Designing an antibody against a cupin from Armatimonadota

This site poses a problem of mixed chemistry: acidic side chains and exposed backbone lie beside small nonpolar patches, across loops and strands. An antibody has to cover the nonpolar parts while finding partners for the polar groups it takes out of water.

The target is a cupin from Armatimonadota, possibly a single domain of it: MDAKAYCWTDVEEDSPIALLTRRKIQGEQILLANVRLTEGCHVALHQHVSEQMAILVTGHVRWTIGADGDPAQYQLEMRGGEVLHLPSLIWHGVDALADTHFIDVLSPPGAMGVDSQKS

The starting binder is an antibody Fv: VH: EVQLVESGGGLVQPGGSLRLSCAASGFSLNYAQIHWVRQAPGKGLEWVAYIATDGGLTYYADSVKGRFTISADTSKNTAYLQMNSLRAEDTAVYYCARVDFGGPKTGGPDYYWGQGTLVTVSS VL: DIQMTQSPSSLSASVGDRVTITCRASQSIDSLLAWYQQKPGKAPKLLIYSANKLQSGVPSRFSGSRSGTDFTLTISSLQPEDFATYYCQQEHRFPFTFGQGTKVEIK

Computed backbone of the complex, before any changes:
């Protein structure tokens, strides 16, 4: 198996929800997503098997961590330069408080939170 | 069957108030994103308001800010648009809509609009 | 606010014609544009999302494209049921503005 270089402008863009665009590069064990959120973008509480590193390149967000109705549920705010580690199956959601740029890393590859905004 | 049913429209004098309801069935308003869109007679569509029900985030068109309030009661599976200080230019059919962009399933967004309810603001 | 300038405001066409409707955004909206069809007395129906993705159940004669801030809805061969008003809407930034609409009438 050989190395492959990518340019983000050559990667297909999709928009799984309003106020959000992303481009994905999928390897065998890792999914890399370049995600841009416009202020007010809301990603509702969801969970997934994949472990996630959410790398906040620029912007300002508020995370909600924990299942709805769980007394241990909490919120935290993040700004550019910070990274959130989301263990497998942890409930999480996010609100963009300003225009925001994430790089998300998921292992194994799988559906992202924005792919599960219906339920 | 998924449905959104608007109600509460009617004739009101300028400066008056109405509350519109958007009753959902066939799906839960938990974790829903609900819009109100209006259409004046013979005119185009105008986006009015938005609520994300699980975070309480709301946004409004400039033409209605400070006069209209969107809310939801997930225990009644119903969204609301409280309209105060009504003006003649608020006369329109008001639609509620849920536009969900997919999850693990594919094929694009789930798209549901109600039938609309007419609000007439006239002296 | 992002203005969506839609053209033409109306057009007349015959069954079988190729119809093109354009929408221009006043600033970049990436691919966050939807096309709707509306018939009199009915709620709008989504045709195209993400600028060029066909909604499930929509005939393949409908297509969307983007060049920068210019977006196009094309009906490759107009059918009798396609006589309606068409709207674009941007979903890039609140408020989610619509174009003013294009009425497609039978010639």
């Amino acid at each position: 198996m050989d190395a492959k270089a990518y340019c983000w402008t050559d990667v297909e863009e999709d928009s799984p929800i309003a106020l959000l665009t992303r481009r994905k590069i999928q390897g065998e064990q890792i999914l890399l997503a370049n995600v841009r959120l416009t202020e007010g973008c809301h990603v509702a509480l969801h969970q997934h098997v994949s472990e996630q590193m959410a790398i906040l390149v620029t912007g300002h967000v508020r995370w909600t961590i924990g299942a709805d109705g769980d007394p241990a549920q909490y919120q935290l705010e993040m700004r550019g330069g910070e990274v959130l580690h989301l263990p497998s199956l942890i409930w999480h959601g996010v609100d963009a408080l300003a225009d925001t740029h994430f790089i998300d890393v998921l292992s194994p590859p799988g559906a992202m939170g924005v792919d599960s905004q219906k339920s | 069957e998924v449905q959104l049913v608007e109600s509460g429209g009617g004739l009101v004098q300028p400066g008056g108030s109405l509350r519109l309801s958007c009753a959902a069935s066939g799906f839960s308003l938990n974790y829903a994103q609900i819009h109100w869109v209006r259409q004046a007679p013979g005119k185009g569509l105008e986006w009015v308001a938005y609520i994300a029900t699980d975070g309480g985030l709301t946004y409004y068109a400039d033409s209605v800010k400070g006069r209209f309030t969107i809310s939801a009661d997930t225990s009644k599976n119903t969204a609301y648009l409280q309209m105060n200080s009504l003006r003649a230019e608020d006369t329109a059919v008001y639609y509620c809509a849920r536009v969900d962009f997919g999850g693990p399933k594919t094929g694009g967004p789930d798209y549901y609009w109600g039938q609309g309810t007419l609000v007439t603001v006239s002296s | 606010d992002i203005q969506m300038t839609q053209s033409p405001s109306s057009l007349s066409a015959s069954v079988g014609d190729r119809v093109t409707i354009t929408c221009r955004a006043s600033q970049s909206i990436d691919s966050l544009l939807a096309w709707y069809q509306q018939k009199p007395g009915k709620a709008p129906k989504l045709l195209i999302y993400s600028a060029n993705k066909l909604q499930s159940g929509v005939p393949s004669r409908f297509s969307g494209s983007r060049s920068g801030t210019d977006f196009t809805l094309t009906i490759s061969s107009l059918q009798p049921e396609d006589f309606a008003t068409y709207y674009c809407q941007q979903e890039h930034r609140f408020p989610f503005t619509f174009g003013q609409g294009t009425k497609v009438e039978i010639k």

Every structure and binding outcome here is a computational prediction, not a measurement. Binder residues are marked HC (heavy chain) or LC (light chain) and numbered sequentially along each chain; unmarked residues belong to the target. The starting design is the first lead.

Which better describes the variant with F to W at HC position 101 and F to Y at LC position 96: a stronger binder than the current lead, or a weaker one? A weaker one, by prediction, so the lead stays. HC F101 lies against P16 and I17, and LC F96 against A18 and L19. The variant has no reliable modelled placement. Extra bulk or a new hydroxyl may suit this nonpolar loop poorly, but either mutation could be responsible.

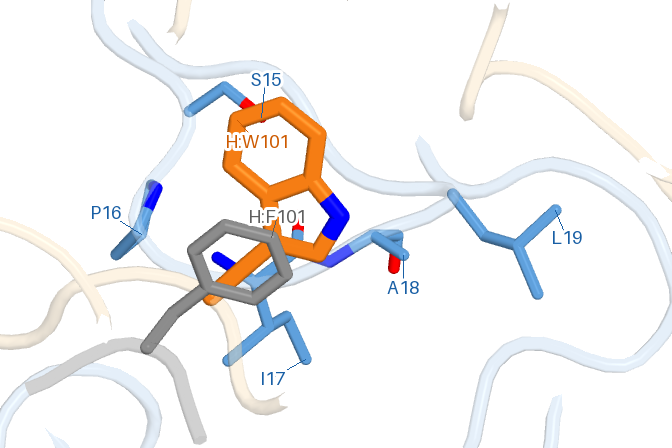
F to W at HC 101, overlaid on the earlier pose near P16, I17 and A18, with the old side chain gray, the new one orange and target residues blue, as in all close-ups. The close-ups each come from a single predicted structure, whose polar contacts are dashed; the text counts only contacts that most of the models share.

Would Y to N at HC position 31 change binding? Yes, it is predicted to strengthen it, and the mutation is kept. The tyrosine in CDR-H1 rests on A44, L45 and D68 and hydrogen-bonds to D68; asparagine only grazes A44 and D68. LC S50 also loses its hydrogen bond to the S15 backbone. These losses do not explain the gain.

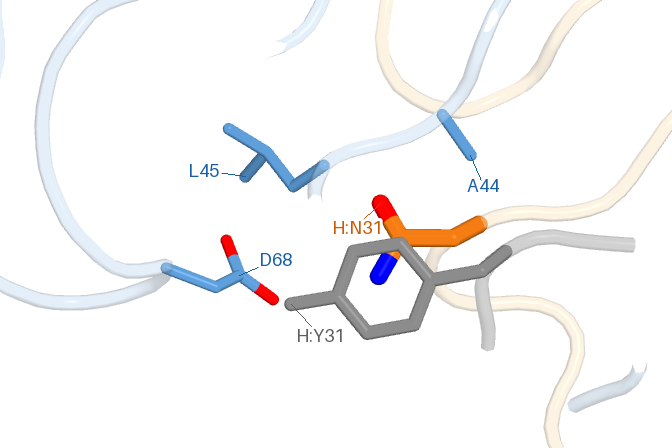
Y to N at HC 31, beside A44, L45 and D68.

What is the expected affinity change for F to N at LC position 96? A large decrease, and the lead stands. The CDR-L3 ring covers A18 and L19, whereas with asparagine no dependable complex emerges. This lone mutation suggests that the patch needs a large nonpolar partner.

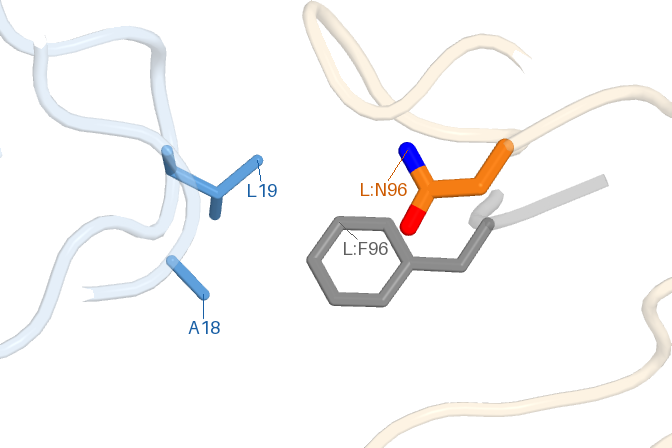
F to N at LC 96, beside A18 and L19.

Does binding survive L to F at HC position 57 and D to W at HC position 100 intact? No, predicted binding weakens sharply, and both are dropped. HC L57 sits against D95, while HC D100 just brushes K118 and S119. The variant's placement is uncertain, so crowding by either larger ring is only a guess.

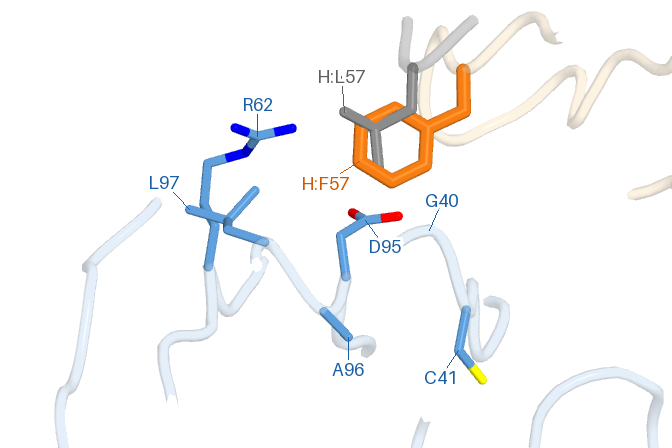
L to F at HC 57, near R62, D95 and L97.

Could G to L at HC position 102 and F to D at LC position 96 boost affinity? No, they are predicted to reduce it greatly, and neither stays. The CDR-H3 glycine lightly touches D115 and K118, and the variant cannot be positioned reliably. Burying a charge against A18 and L19 would be costly, consistent with the asparagine result, though the leucine may contribute.

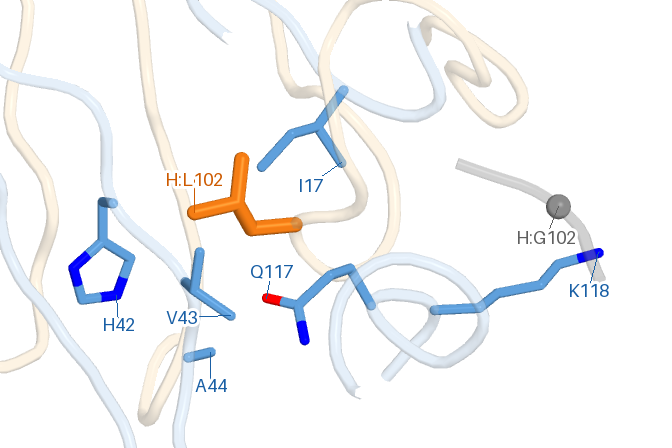
G to L at HC 102, overlaid on the earlier pose near I17, Q117 and K118.

Is the variant with D to S at HC position 54 and H to K at LC position 92 a stronger or a weaker binder? Stronger, in the model, and it becomes the current lead. Serine keeps the hydrogen bond to H42 without the aspartate's packing, and lysine keeps the backbone hydrogen bond to T38. HC N31 settles against A44, and HC L57 against G40. Both mutations make the binder less negative, which may help near acidic D95 and D99, but their effects cannot be separated.

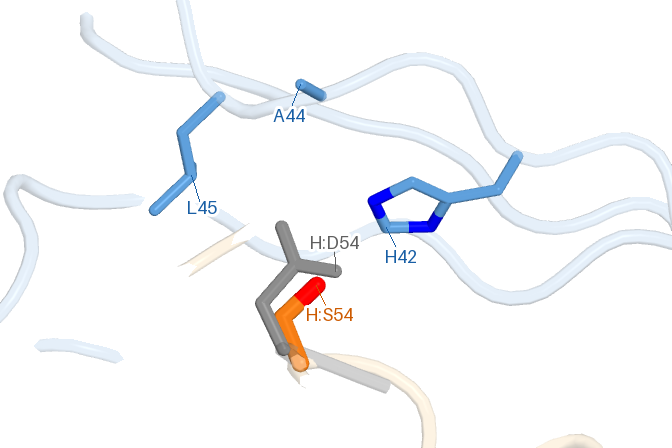
D to S at HC 54, beside H42, A44 and L45.

Would Q to H at HC position 33 and G to N at HC position 103 make the antibody bind any differently? Yes, far more weakly by prediction, so the lead is unchanged. HC Q33 leans on H42 and hydrogen-bonds to its backbone; HC G103 has no lasting contact. With no trustworthy model of this complex, a misfitting histidine and a stiffer CDR-H3 are both possible causes.

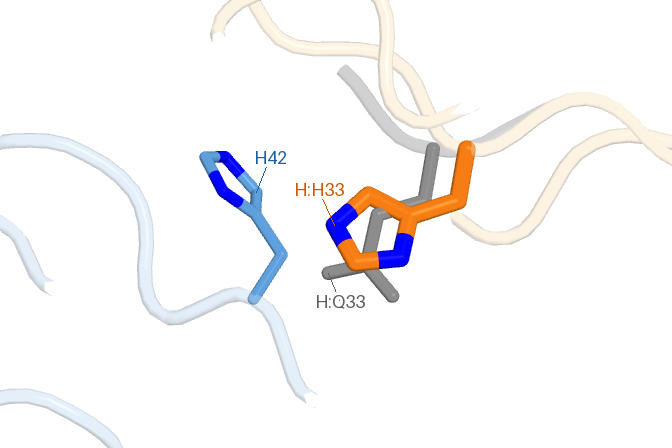
Q to H at HC 33, beside H42.

How is affinity expected to change with A to D at HC position 32 and K to E at HC position 105? It increases, and both carry forward. Neither original residue holds a steady contact; afterwards, only the aspartate skims H42. Nearby, HC N31 gains a backbone hydrogen bond with H42, and HC S54 bonds to Q75 and D95, while HC N31 leaves A44 and HC L57 leaves D95. The benefit may be indirect, through repositioned loops. Evidently, added negative charge is not always penalized.

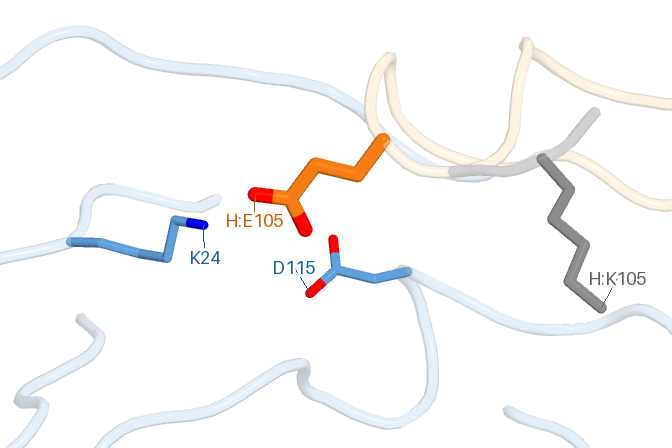
K to E at HC 105, with the old binder overlaid on the new pose, near K24 and D115.

Does binding come through F to M at HC position 101 intact? Yes, it is predicted to be about the same, and the lead keeps phenylalanine. Methionine preserves the contact with I17 and adds packing and a backbone-to-backbone hydrogen bond with Q117. A flexible nonpolar chain apparently serves as well as a ring.

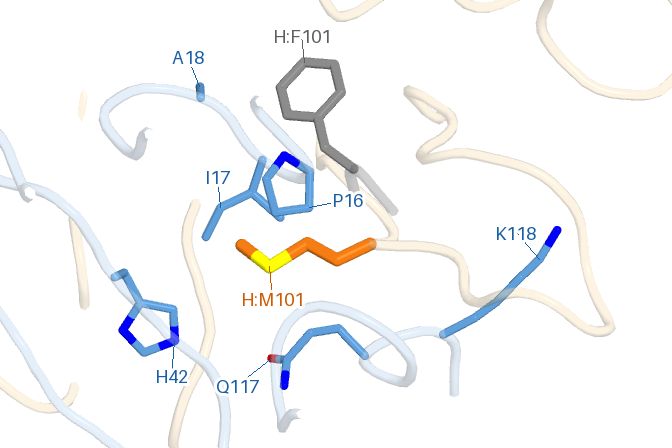
F to M at HC 101, near I17, H42 and Q117.

Could G to S at HC position 103 and K to M at LC position 92 raise affinity? No, modelled binding falls, and both are discarded. Glycine grazes V114 and D115, while serine grazes K118. Methionine retains the backbone bond to T38, and LC D30 and LC R66 gain contacts with E13. The contacts offer no clear cause; lost flexibility or lost positive charge might matter.

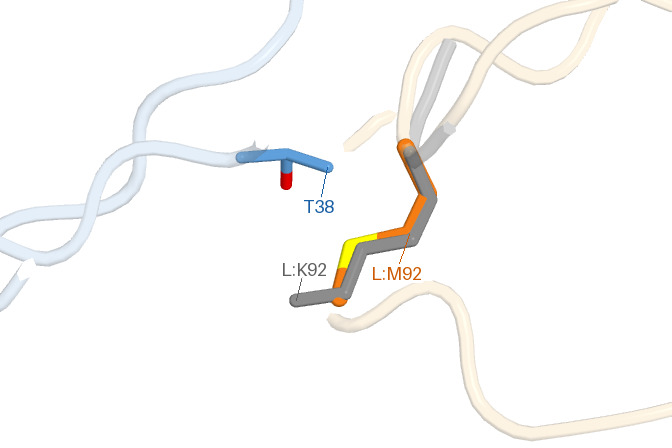
K to M at LC 92, beside T38.

Which describes the variant with A to S at HC position 52 and L to P at LC position 32: stronger or weaker? Stronger, as computed, making it the current lead. Serine trades alanine's packing on H42 for a hydrogen bond to D95. Proline still meets S15 and T21 but gives up leucine's contacts with A18, L19 and L20. HC N30 releases D68, and HC L57 releases G40. A hydroxyl suits a carboxylate, and proline may steady CDR-L1, but neither is tested alone.

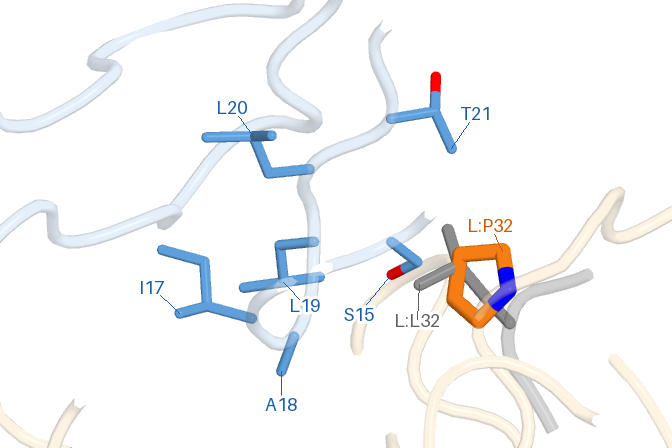
L to P at LC 32, near S15, L19 and T21.

Would Y to K at HC position 50 and Y to R at HC position 112 alter binding? Yes, it is predicted to weaken, so both tyrosines stay. Lysine maintains the hydrogen bond to the G40 backbone, and HC 112 makes no steady contact either way. HC S52 gains a bond to H42 and HC L57 touches D95, but three hydrogen bonds disappear: HC S54 to H42, HC G55 to D95, and HC Y59 to E39. The ring at HC 50 may help organize CDR-H2, although the arginine could share responsibility.

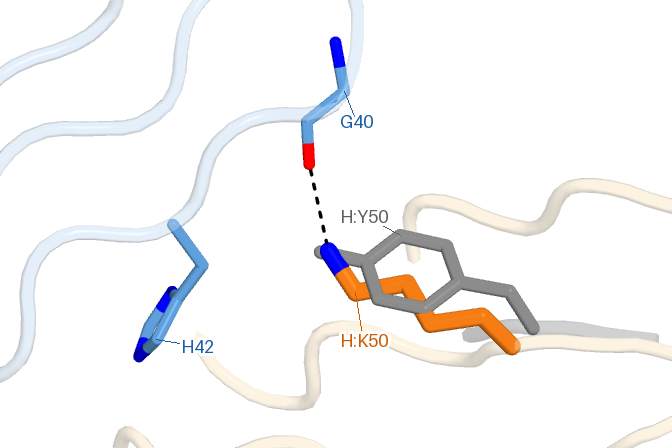
Y to K at HC 50, beside G40 and H42.

What affinity change is expected from S to V at LC position 50? A large decrease, leaving the lead in place. Serine nestles against S15 and hydrogen-bonds to its backbone; valine lacks the hydroxyl and hardly reaches it. LC S31 also loses its bonds to E13, and LC P32 leaves S15. CDR-H3 gains backbone bonds to K118, but HC E105 approaches like-charged D115. The branched side chain probably unsettles this whole polar edge, costing more than one bond.

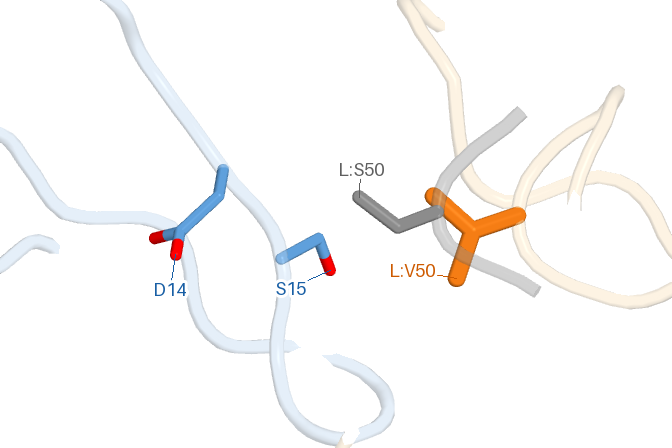
S to V at LC 50, beside D14 and S15.

Does binding hold up with N to S at HC position 30 and F to M at HC position 101? Yes, predicted binding is roughly level, and the lead remains. Serine hydrogen-bonds to D68, which asparagine only brushes. Methionine keeps I17, V43 and A44, exchanging H42 and Q117 for G113 and V114, while HC G102 gains a backbone bond to S116. Again, new hydrogen bonds bring no clear advantage.

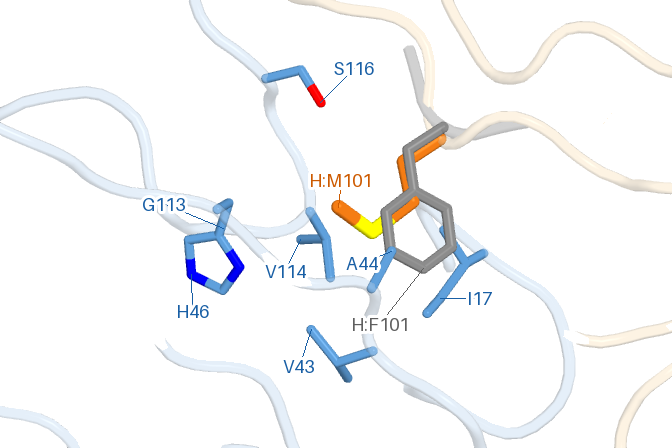
F to M at HC 101, near I17, V43, A44 and V114.

The best design has N31, D32, S52, S54 and E105 in HC, with P32 and K92 in LC. It is predicted to bind far better than the start, with a confidently modelled interface: VH: EVQLVESGGGLVQPGGSLRLSCAASGFSLNNDQIHWVRQAPGKGLEWVAYISTSGGLTYYADSVKGRFTISADTSKNTAYLQMNSLRAEDTAVYYCARVDFGGPETGGPDYYWGQGTLVTVSS VL: DIQMTQSPSSLSASVGDRVTITCRASQSIDSPLAWYQQKPGKAPKLLIYSANKLQSGVPSRFSGSRSGTDFTLTISSLQPEDFATYYCQQEKRFPFTFGQGTKVEIK

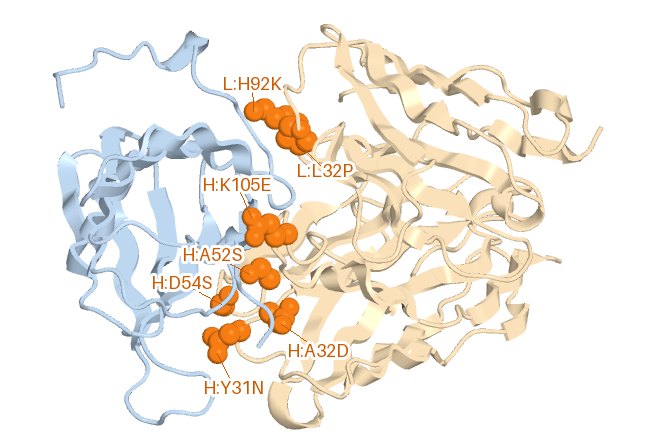
The final complex, with the target pale blue, the binder pale orange and the mutated side chains as orange spheres.

The predictions favor nonpolar cover bordered by small polar groups. A18 and L19 want phenylalanine at LC 96, supported by LC F94, while I17 accepts phenylalanine or methionine at HC 101. S15 prefers serine at LC 50, and HC 31 does better with asparagine than tyrosine. Paired mutations point, less firmly, to serines at HC 52 and 54 for D95 and H42, and to retaining HC Q33, HC Y50 and HC G103. Salt bridges from LC K53 to E12, LC R93 to D99 and HC D110 to K118 complete the modelled interface, though they go untested. The predictions argue most clearly against polar replacements at LC 96 and valine at LC 50, and more tentatively against larger side chains at HC 57 and HC 100 to 103.